# Mutating a minibinder against an Emticicia lipocalin-like protein

The target is a lipocalin-like domain-containing protein from Emticicia.

Target sequence: MKNLLILFSFVAILTSCSSDDVTSSNNTGISGSWKIKSFIDNNNRDRTSNYAAYSFEFKSTGEIVVTNSATKYSGTYATVMDSGKQKFNIVIATSDNTLAEINEDWILSEQTDTTLKFTKSSGGNGGTKTLVFGK

Starting binder sequence: NHHLSPRQRLQMLMQMIKEVFLEEVARIARAVRRAIQGHSQRQAREAWRLLLRMMRELERIFRNVDDPRELVREARRLMRRYEEELEELLQ

Backbone model:
Amino acid sequence: MKNLLILFSFVAILTSCSSDDVTSSNNTGISGSWKIKSFIDNNNRDRTSNYAAYSFEFKSTGEIVVTNSATKYSGTYATVMDSGKQKFNIVIATSDNTLAEINEDWILSEQTDTTLKFTKSSGGNGGTKTLVFGK
Amino acid sequence: NHHLSPRQRLQMLMQMIKEVFLEEVARIARAVRRAIQGHSQRQAREAWRLLLRMMRELERIFRNVDDPRELVREARRLMRRYEEELEELLQ
């Protein structure tokens, strides 16, 4: 089985900083335990209750641990600038279709100590997803 | 009665296979997060889009494939393709 991750072999390639285009990641203020306080899907339907059992721990390392009862899911997040907008990318490794809806390249529209608000527009007839985490 | 039906045994095997690939996705995503910190914002955006696409395609395979051998074959092919694309992008 080719389980050898070639990606690790080149992680040490470049540590020199490019000042203009280097991805800036500041996870301060995001870390901690969060609950979904609102999820509105692409069809303008409130799906918030589907997430009531999930707790999201955002670690300062960029790791996410999602817990639902005794089940844990691993994920990662990072902020990336995209055409002048701050994107907040979330990838959770899950086969749970409800949790998989969180896997997006979100636009961060509001951040306070207790609130993270995200939107994702699909363009055309796809609508807009809205996601709010709270503490 | 503690018998698992043949259908229940198949479902357990399928879930075990999915968990192996999900663990690989988690590992790849962590490696990508570390690797992009020294790369351009364009490369970082493209890397995250590839990861999201990999997850979406893997989820589609998980929903649509009900044979264990086909599941392994399709998921391995998918993940190798995305690992190669990520390697080329970040190297």

Every structure and binding outcome here comes from computation, not from measurement.

## Mutant 1

Is E24Q/R27Q/E84R predicted to bind the target more strongly than the starting design?

Result: No, it appears comparable, and the starting design remains the running best. In the binder's first helix, E24 grazes the target's N3 and L5, and R27 rests against its L5. The pose shifts, and neither glutamine keeps a steady contact. Position 84, in the third helix, has none before or after. These contacts near the target's N-terminus seem dispensable.

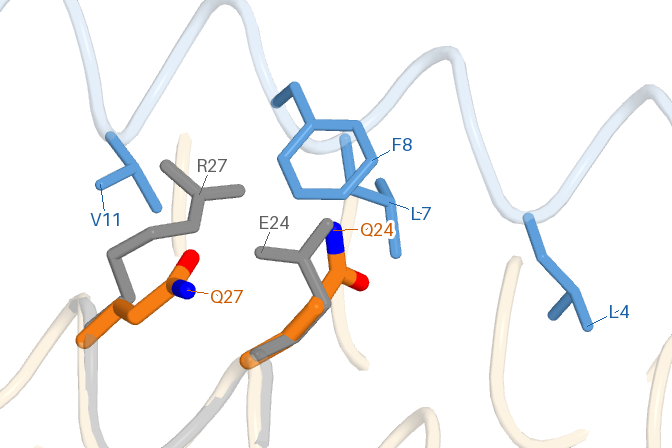
R27Q and E24Q near target L4, L7, F8 and V11, with the old binder laid onto the new pose (old side chains gray, new ones orange, target residues blue). These views use one predicted model apiece and draw its polar contacts as dashes; a bond that most other predictions lack is treated as absent in the text.

## Mutant 2

Is R27S/A29Q a predicted improvement over the running best?

Result: No, it's a large step backward. Binder R27 lies against target L5, and A29 lightly touches target T76. The mutant cannot be placed reliably, so its contacts are unknown. Mutant 1 tolerated losing R27, which hints that glutamine crowds position 29, though serine at 27 could also be responsible.

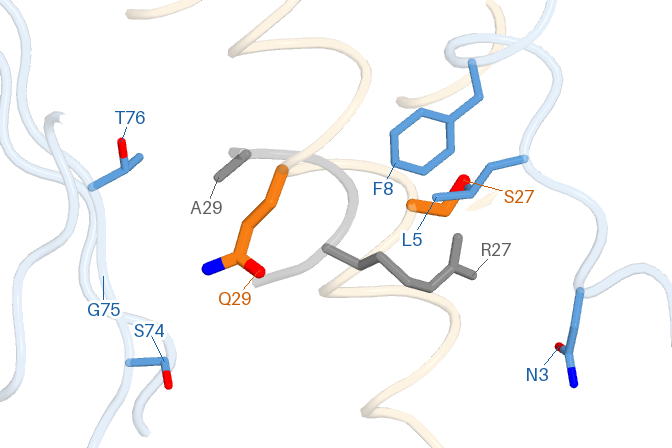
A29Q and R27S laid onto the earlier pose, near target L5, F8, G75 and T76.

## Mutant 3

Any predicted binding penalty from E24F/R45L?

Result: Yes, a large one, and no dependable pose emerges. Binder E24 is peripheral, but R45, in the second helix, lies against target V80, hydrogen-bonds to the M81 backbone and forms a salt bridge with D82. Leucine can make neither polar interaction. That is a plausible cause, although the new phenylalanine may contribute.

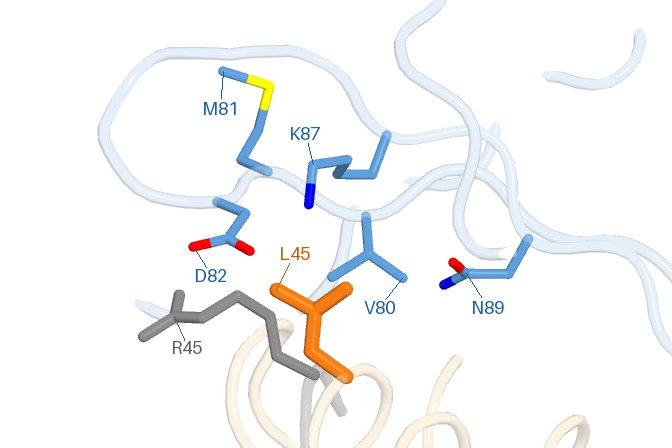
R45L laid onto the earlier pose, beside target V80, M81 and D82.

## Mutant 4

Is A29L/R56Y/E59A predicted to bind more strongly?

Result: No, it appears to bind far more weakly, with no trustworthy pose. Tyrosine removes the charge that binder R56 pairs with target E104, and alanine trims E59, which brushes target T94, A100 and N103. Leucine adds bulk at position 29, beside target T76. Crowding there would fit mutant 2 as well, but these effects cannot be separated.

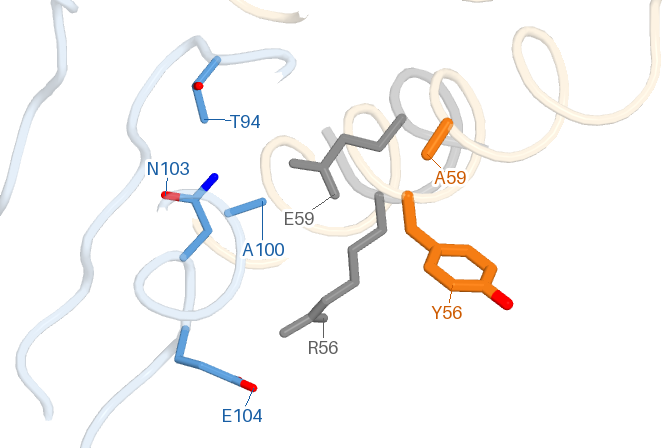
R56Y and E59A laid onto the earlier pose, near target T94, A100, N103 and E104.

## Mutant 5

Is F62S/R63T a predicted improvement over the running best?

Result: No, it's a major step backward, and the binder's placement becomes uncertain. In its second helix, F62 rests on target S95, while R63 only skims N97. Serine offers little of the ring's surface, so the loss of F62 is the likelier explanation.

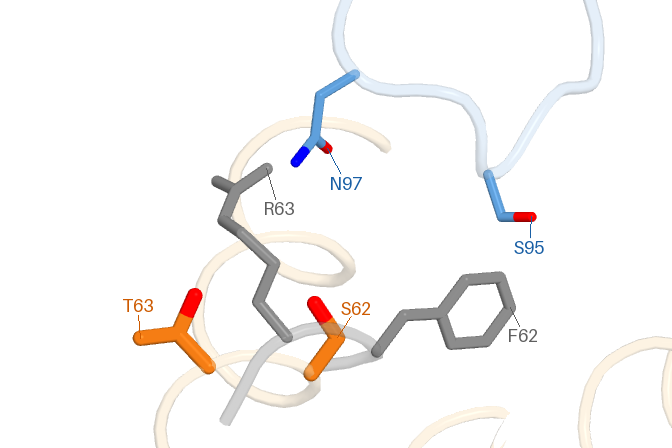
F62S and R63T laid onto the earlier pose, next to target S95 and N97.

## Mutant 6

Any predicted binding penalty from R33K/A44F?

Result: Yes, a heavy one, leaving no reliable pose. Binder R33 lies against target G62 and hydrogen-bonds to the backbone of T61 and Y77. Lysine keeps the charge but lacks arginine's broad, flat hydrogen-bonding tip. Phenylalanine may also be too large to replace A44, which sits just touching target V80.

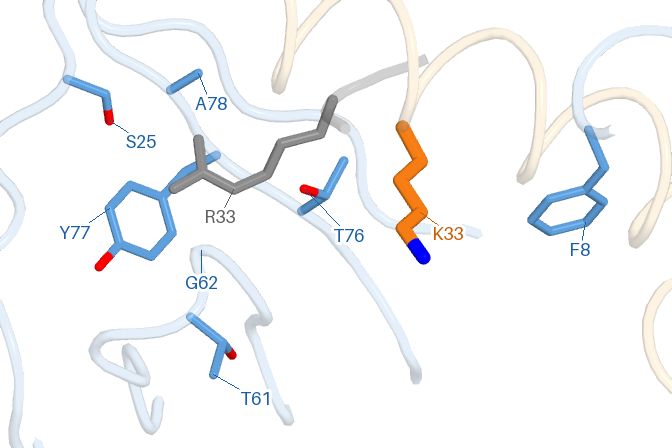
R33K laid onto the earlier pose, among target T61, G62, T76 and Y77.

## Mutant 7

Is R49L/E83D predicted to bind more strongly?

Result: No, it appears to bind more weakly. Binder R49 forms a salt bridge with target D82, whereas in the shifted pose L49 lies against D105. Position 83 grazes target L7 with either side chain. Setting a nonpolar group beside an acid, in place of a charge pair, may explain the decline.

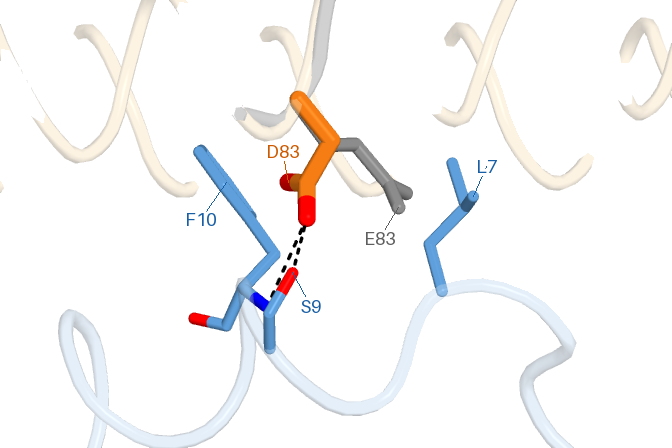
E83D near target L7, S9 and F10, with the old binder laid onto the new pose.

## Mutant 8

Is R27D/E59Q/F62H a predicted improvement over the running best?

Result: No, it's a long step backward, without a credible pose. The binder's charge reverses at 27, beside target L5, and disappears at 59, near T94, A100 and N103. A smaller, more polar ring replaces F62 against target S95. As in mutant 5, losing that phenylalanine is a possible cause.

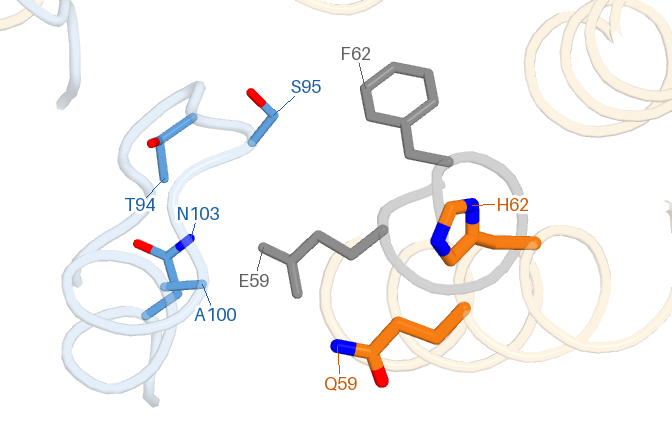
E59Q and F62H laid onto the earlier pose, near target T94, S95, A100 and N103.

## Mutant 9

Any predicted binding penalty from A31M/R33G/Q91L?

Result: Yes, a severe one, and the pose is unresolved. Binder A31 brushes target L7 and V11, and the terminal Q91 rests on F10. R33G is the main suspect: glycine has no side chain to reach the backbone of target T61 and Y77, and it tends to destabilize helices.

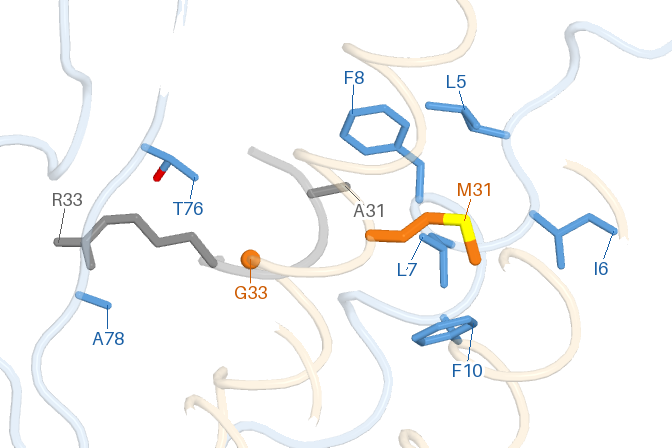
R33G and A31M laid onto the earlier pose, near target L7, F8, T76 and A78.

## Mutant 10

Is W48F/L52R predicted to bind more strongly?

Result: No, it appears to bind much more weakly. Binder W48 covers target T76, Y77, A78, V80, N89 and V91. One helical turn away, L52 lies against V91, N103, E104 and D105. The pair shrinks the central ring and adds a charge beside it, but without a believable pose neither change can be singled out.

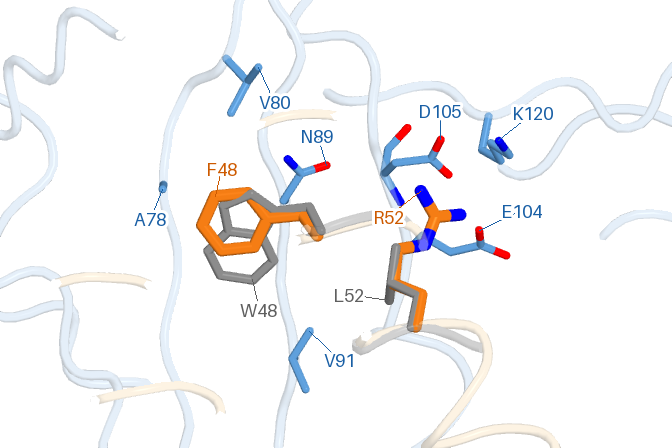
W48F and L52R laid onto the earlier pose, near target V80, N89, V91, E104 and D105.

## Mutant 11

Is W48F/R56K a predicted improvement over the running best?

Result: No, it's a big step backward, again with no dependable pose. The binder's ring over target T76, V80 and V91 gets smaller, while a shorter lysine replaces the arginine paired with target E104. Both changes are conservative, and the old contacts do not explain so large a drop. W48F is shared with mutant 10, but neither tests it alone.

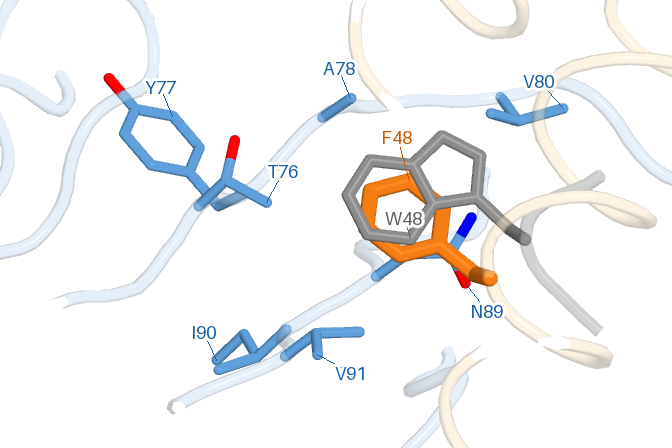
W48F laid onto the earlier pose, over target T76, A78, V80, N89 and V91.

## Mutant 12

Any predicted binding penalty from R27Q/L52R/R63N?

Result: None; it's a bonus, and this mutant becomes the running best. Where binder L52 offered only nonpolar contact, R52 hydrogen-bonds to target N89 and forms a salt bridge with D105, still lying against E104. Q27 trades target L5 for a light touch on L7, and N63 skims N97 as R63 did.

The pose shifts: binder M55 gains target A93, L22 leaves S95, and the R49–D82 and R56–E104 salt bridges disappear, so neither is indispensable. Matching arginine to an acidic patch is an attractive explanation, but L52R is not isolated, and mutant 10 suggests its value depends on the accompanying changes.

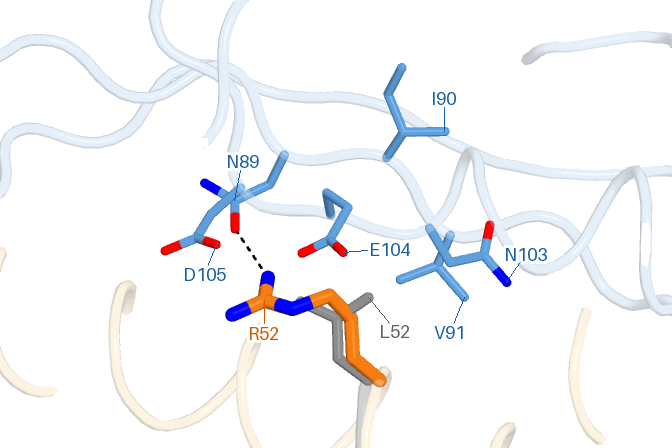
L52R beside target N89, V91, E104 and D105.

## Mutant 13

Is F21L/R30F predicted to bind more strongly than the running best?

Result: Yes, it appears to bind more strongly, and both mutations are carried forward. Binder R30 only grazes target E63 and S74, whereas F30 settles against E63 and T76. As the pose shifts, binder A26 meets target S74, R33 meets T76, and L51 meets V91. The ring may seat the first helix more snugly. Position 21 has no steady target contact either way, though it could act indirectly.

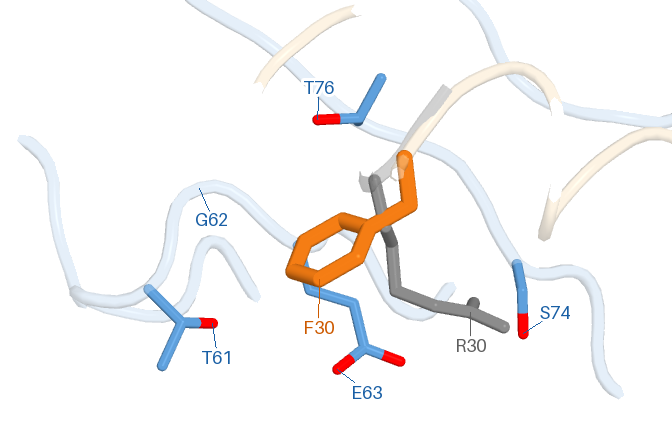
R30F beside target E63, S74 and T76.

## Mutant 14

Is F30Q/R52N/E87W a predicted improvement over the running best?

Result: No, it's a large step backward, and no reliable pose is found. Glutamine removes the binder's ring from target E63 and T76. Asparagine at 52 is shorter than arginine and cannot form its salt bridge with target D105. Either loss could matter, as could the tryptophan replacing E87, which brushes target I6 and L7.

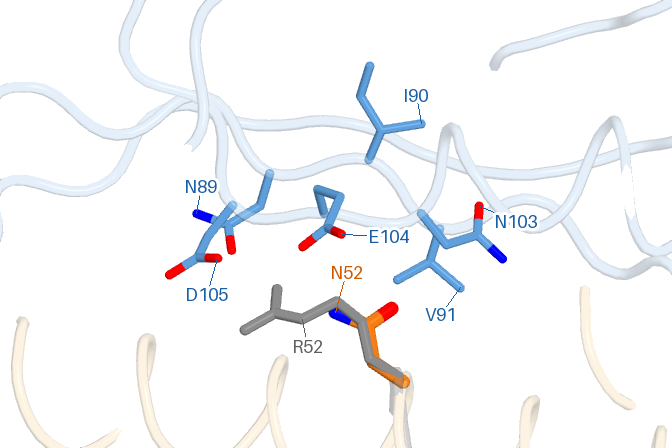
R52N laid onto the earlier pose, near target N89, E104 and D105.

## Mutant 15

Any predicted binding penalty from Q41D/W48F?

Result: None; it's a bonus, and this is the new running best. Binder D41 rests on target M81, as Q41 did. F48 keeps the tryptophan's contacts with target T76, Y77, A78, N89 and V91, and adds V80, which W48 no longer reaches in mutant 13. The pose shifts, and binder M55 loses target V91.

W48F also appears in mutants 10 and 11, which fare badly. The smaller ring may suit the repositioned binder, or Q41D may supply the gain; the contacts do not settle which.

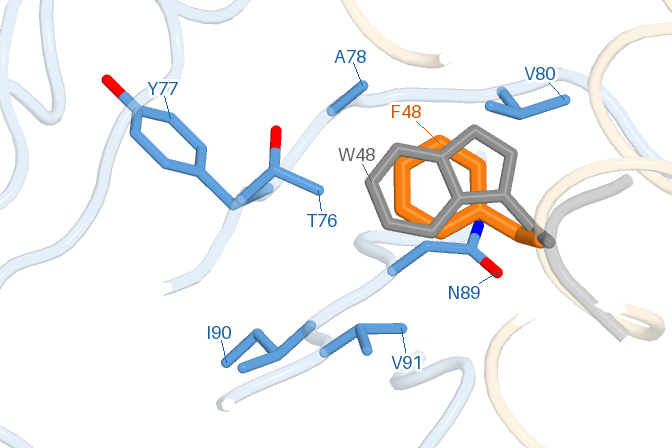
W48F over target T76, Y77, A78, V80, N89 and V91.

## Mutant 16

Is R33H/F48L/M55S predicted to bind more strongly than the running best?

Result: No, it appears to bind far more weakly, in a different pose. Binder H33 keeps the hydrogen bond to the target's Y77 backbone and adds others to T76 and N89. However, L48 retains only target V80 and N89, and S55 loses methionine's contacts with A93 and T94. The extra hydrogen bonds apparently cannot make up for the lost packing.

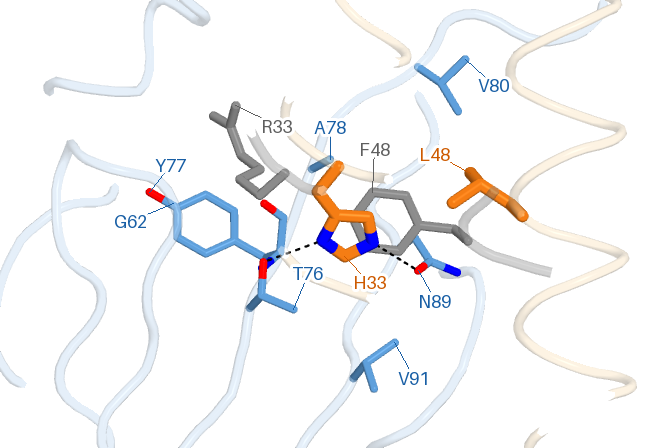
R33H and F48L among target T76, Y77, A78, V80 and N89.

## Mutant 17

Is I36F/Q37D/F48R a predicted improvement over the running best?

Result: No, it's a step backward. Binder I36 and Q37 lightly touch target A78 and V22, respectively, and F48 fills the central patch. The mutant adopts a different pose in which none of the new residues holds a steady contact. A charged arginine probably suits the surface around target V80 and V91 poorly.

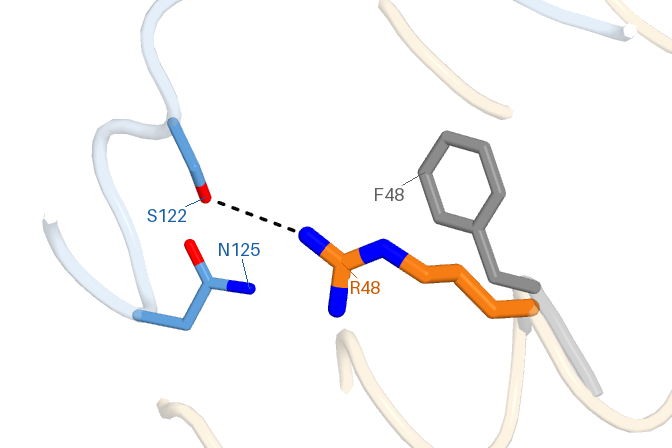
F48R with target S122 and N125, the old binder laid onto the new pose.

## The best design

The best design overall is mutant 15, which carries F21L/R27Q/R30F/Q41D/W48F/L52R/R63N. It is predicted to bind far better than the starting design, with a confidently modelled interface.

Final binder sequence: NHHLSPRQRLQMLMQMIKEVLLEEVAQIAFAVRRAIQGHSDRQAREAFRLLRRMMRELERIFNNVDDPRELVREARRLMRRYEEELEELLQ

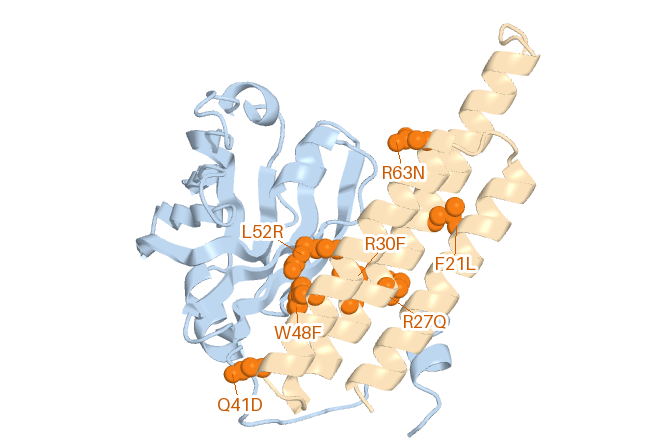
The whole final complex, with the target pale blue, the binder pale orange and side chains that differ from the start as orange spheres.

## What this target wants from a binder

The predictions favor an aromatic ring at binder position 48, covering target T76, Y77, A78, V80, N89 and V91. Phenylalanine serves in the final design and tryptophan in earlier ones. Around it, they favor nonpolar side chains: L51 on target V91, L22, V25 and M55 around A93 and T94, F30 by E63 and G75, and F62 on S95.

Arginine is favored at three binder positions. R33 hydrogen-bonds to the target's Y77 backbone, R45 pairs with D82, and R52 hydrogen-bonds to N89 beside the acidic E104 and D105. Alanine looks safest at 29 and 44, close against target T76 and V80. Contacts with the target's N-terminal segment vary between models and seem a weaker guide.

The predictions argue against replacing R33, R45 or F62, enlarging A29 or A44, shortening R52 or M55, and putting leucine or arginine at 48. Every mutant combines several changes, so these preferences are inferences, and, as W48F and L52R show, the same mutation can fare very differently in different company.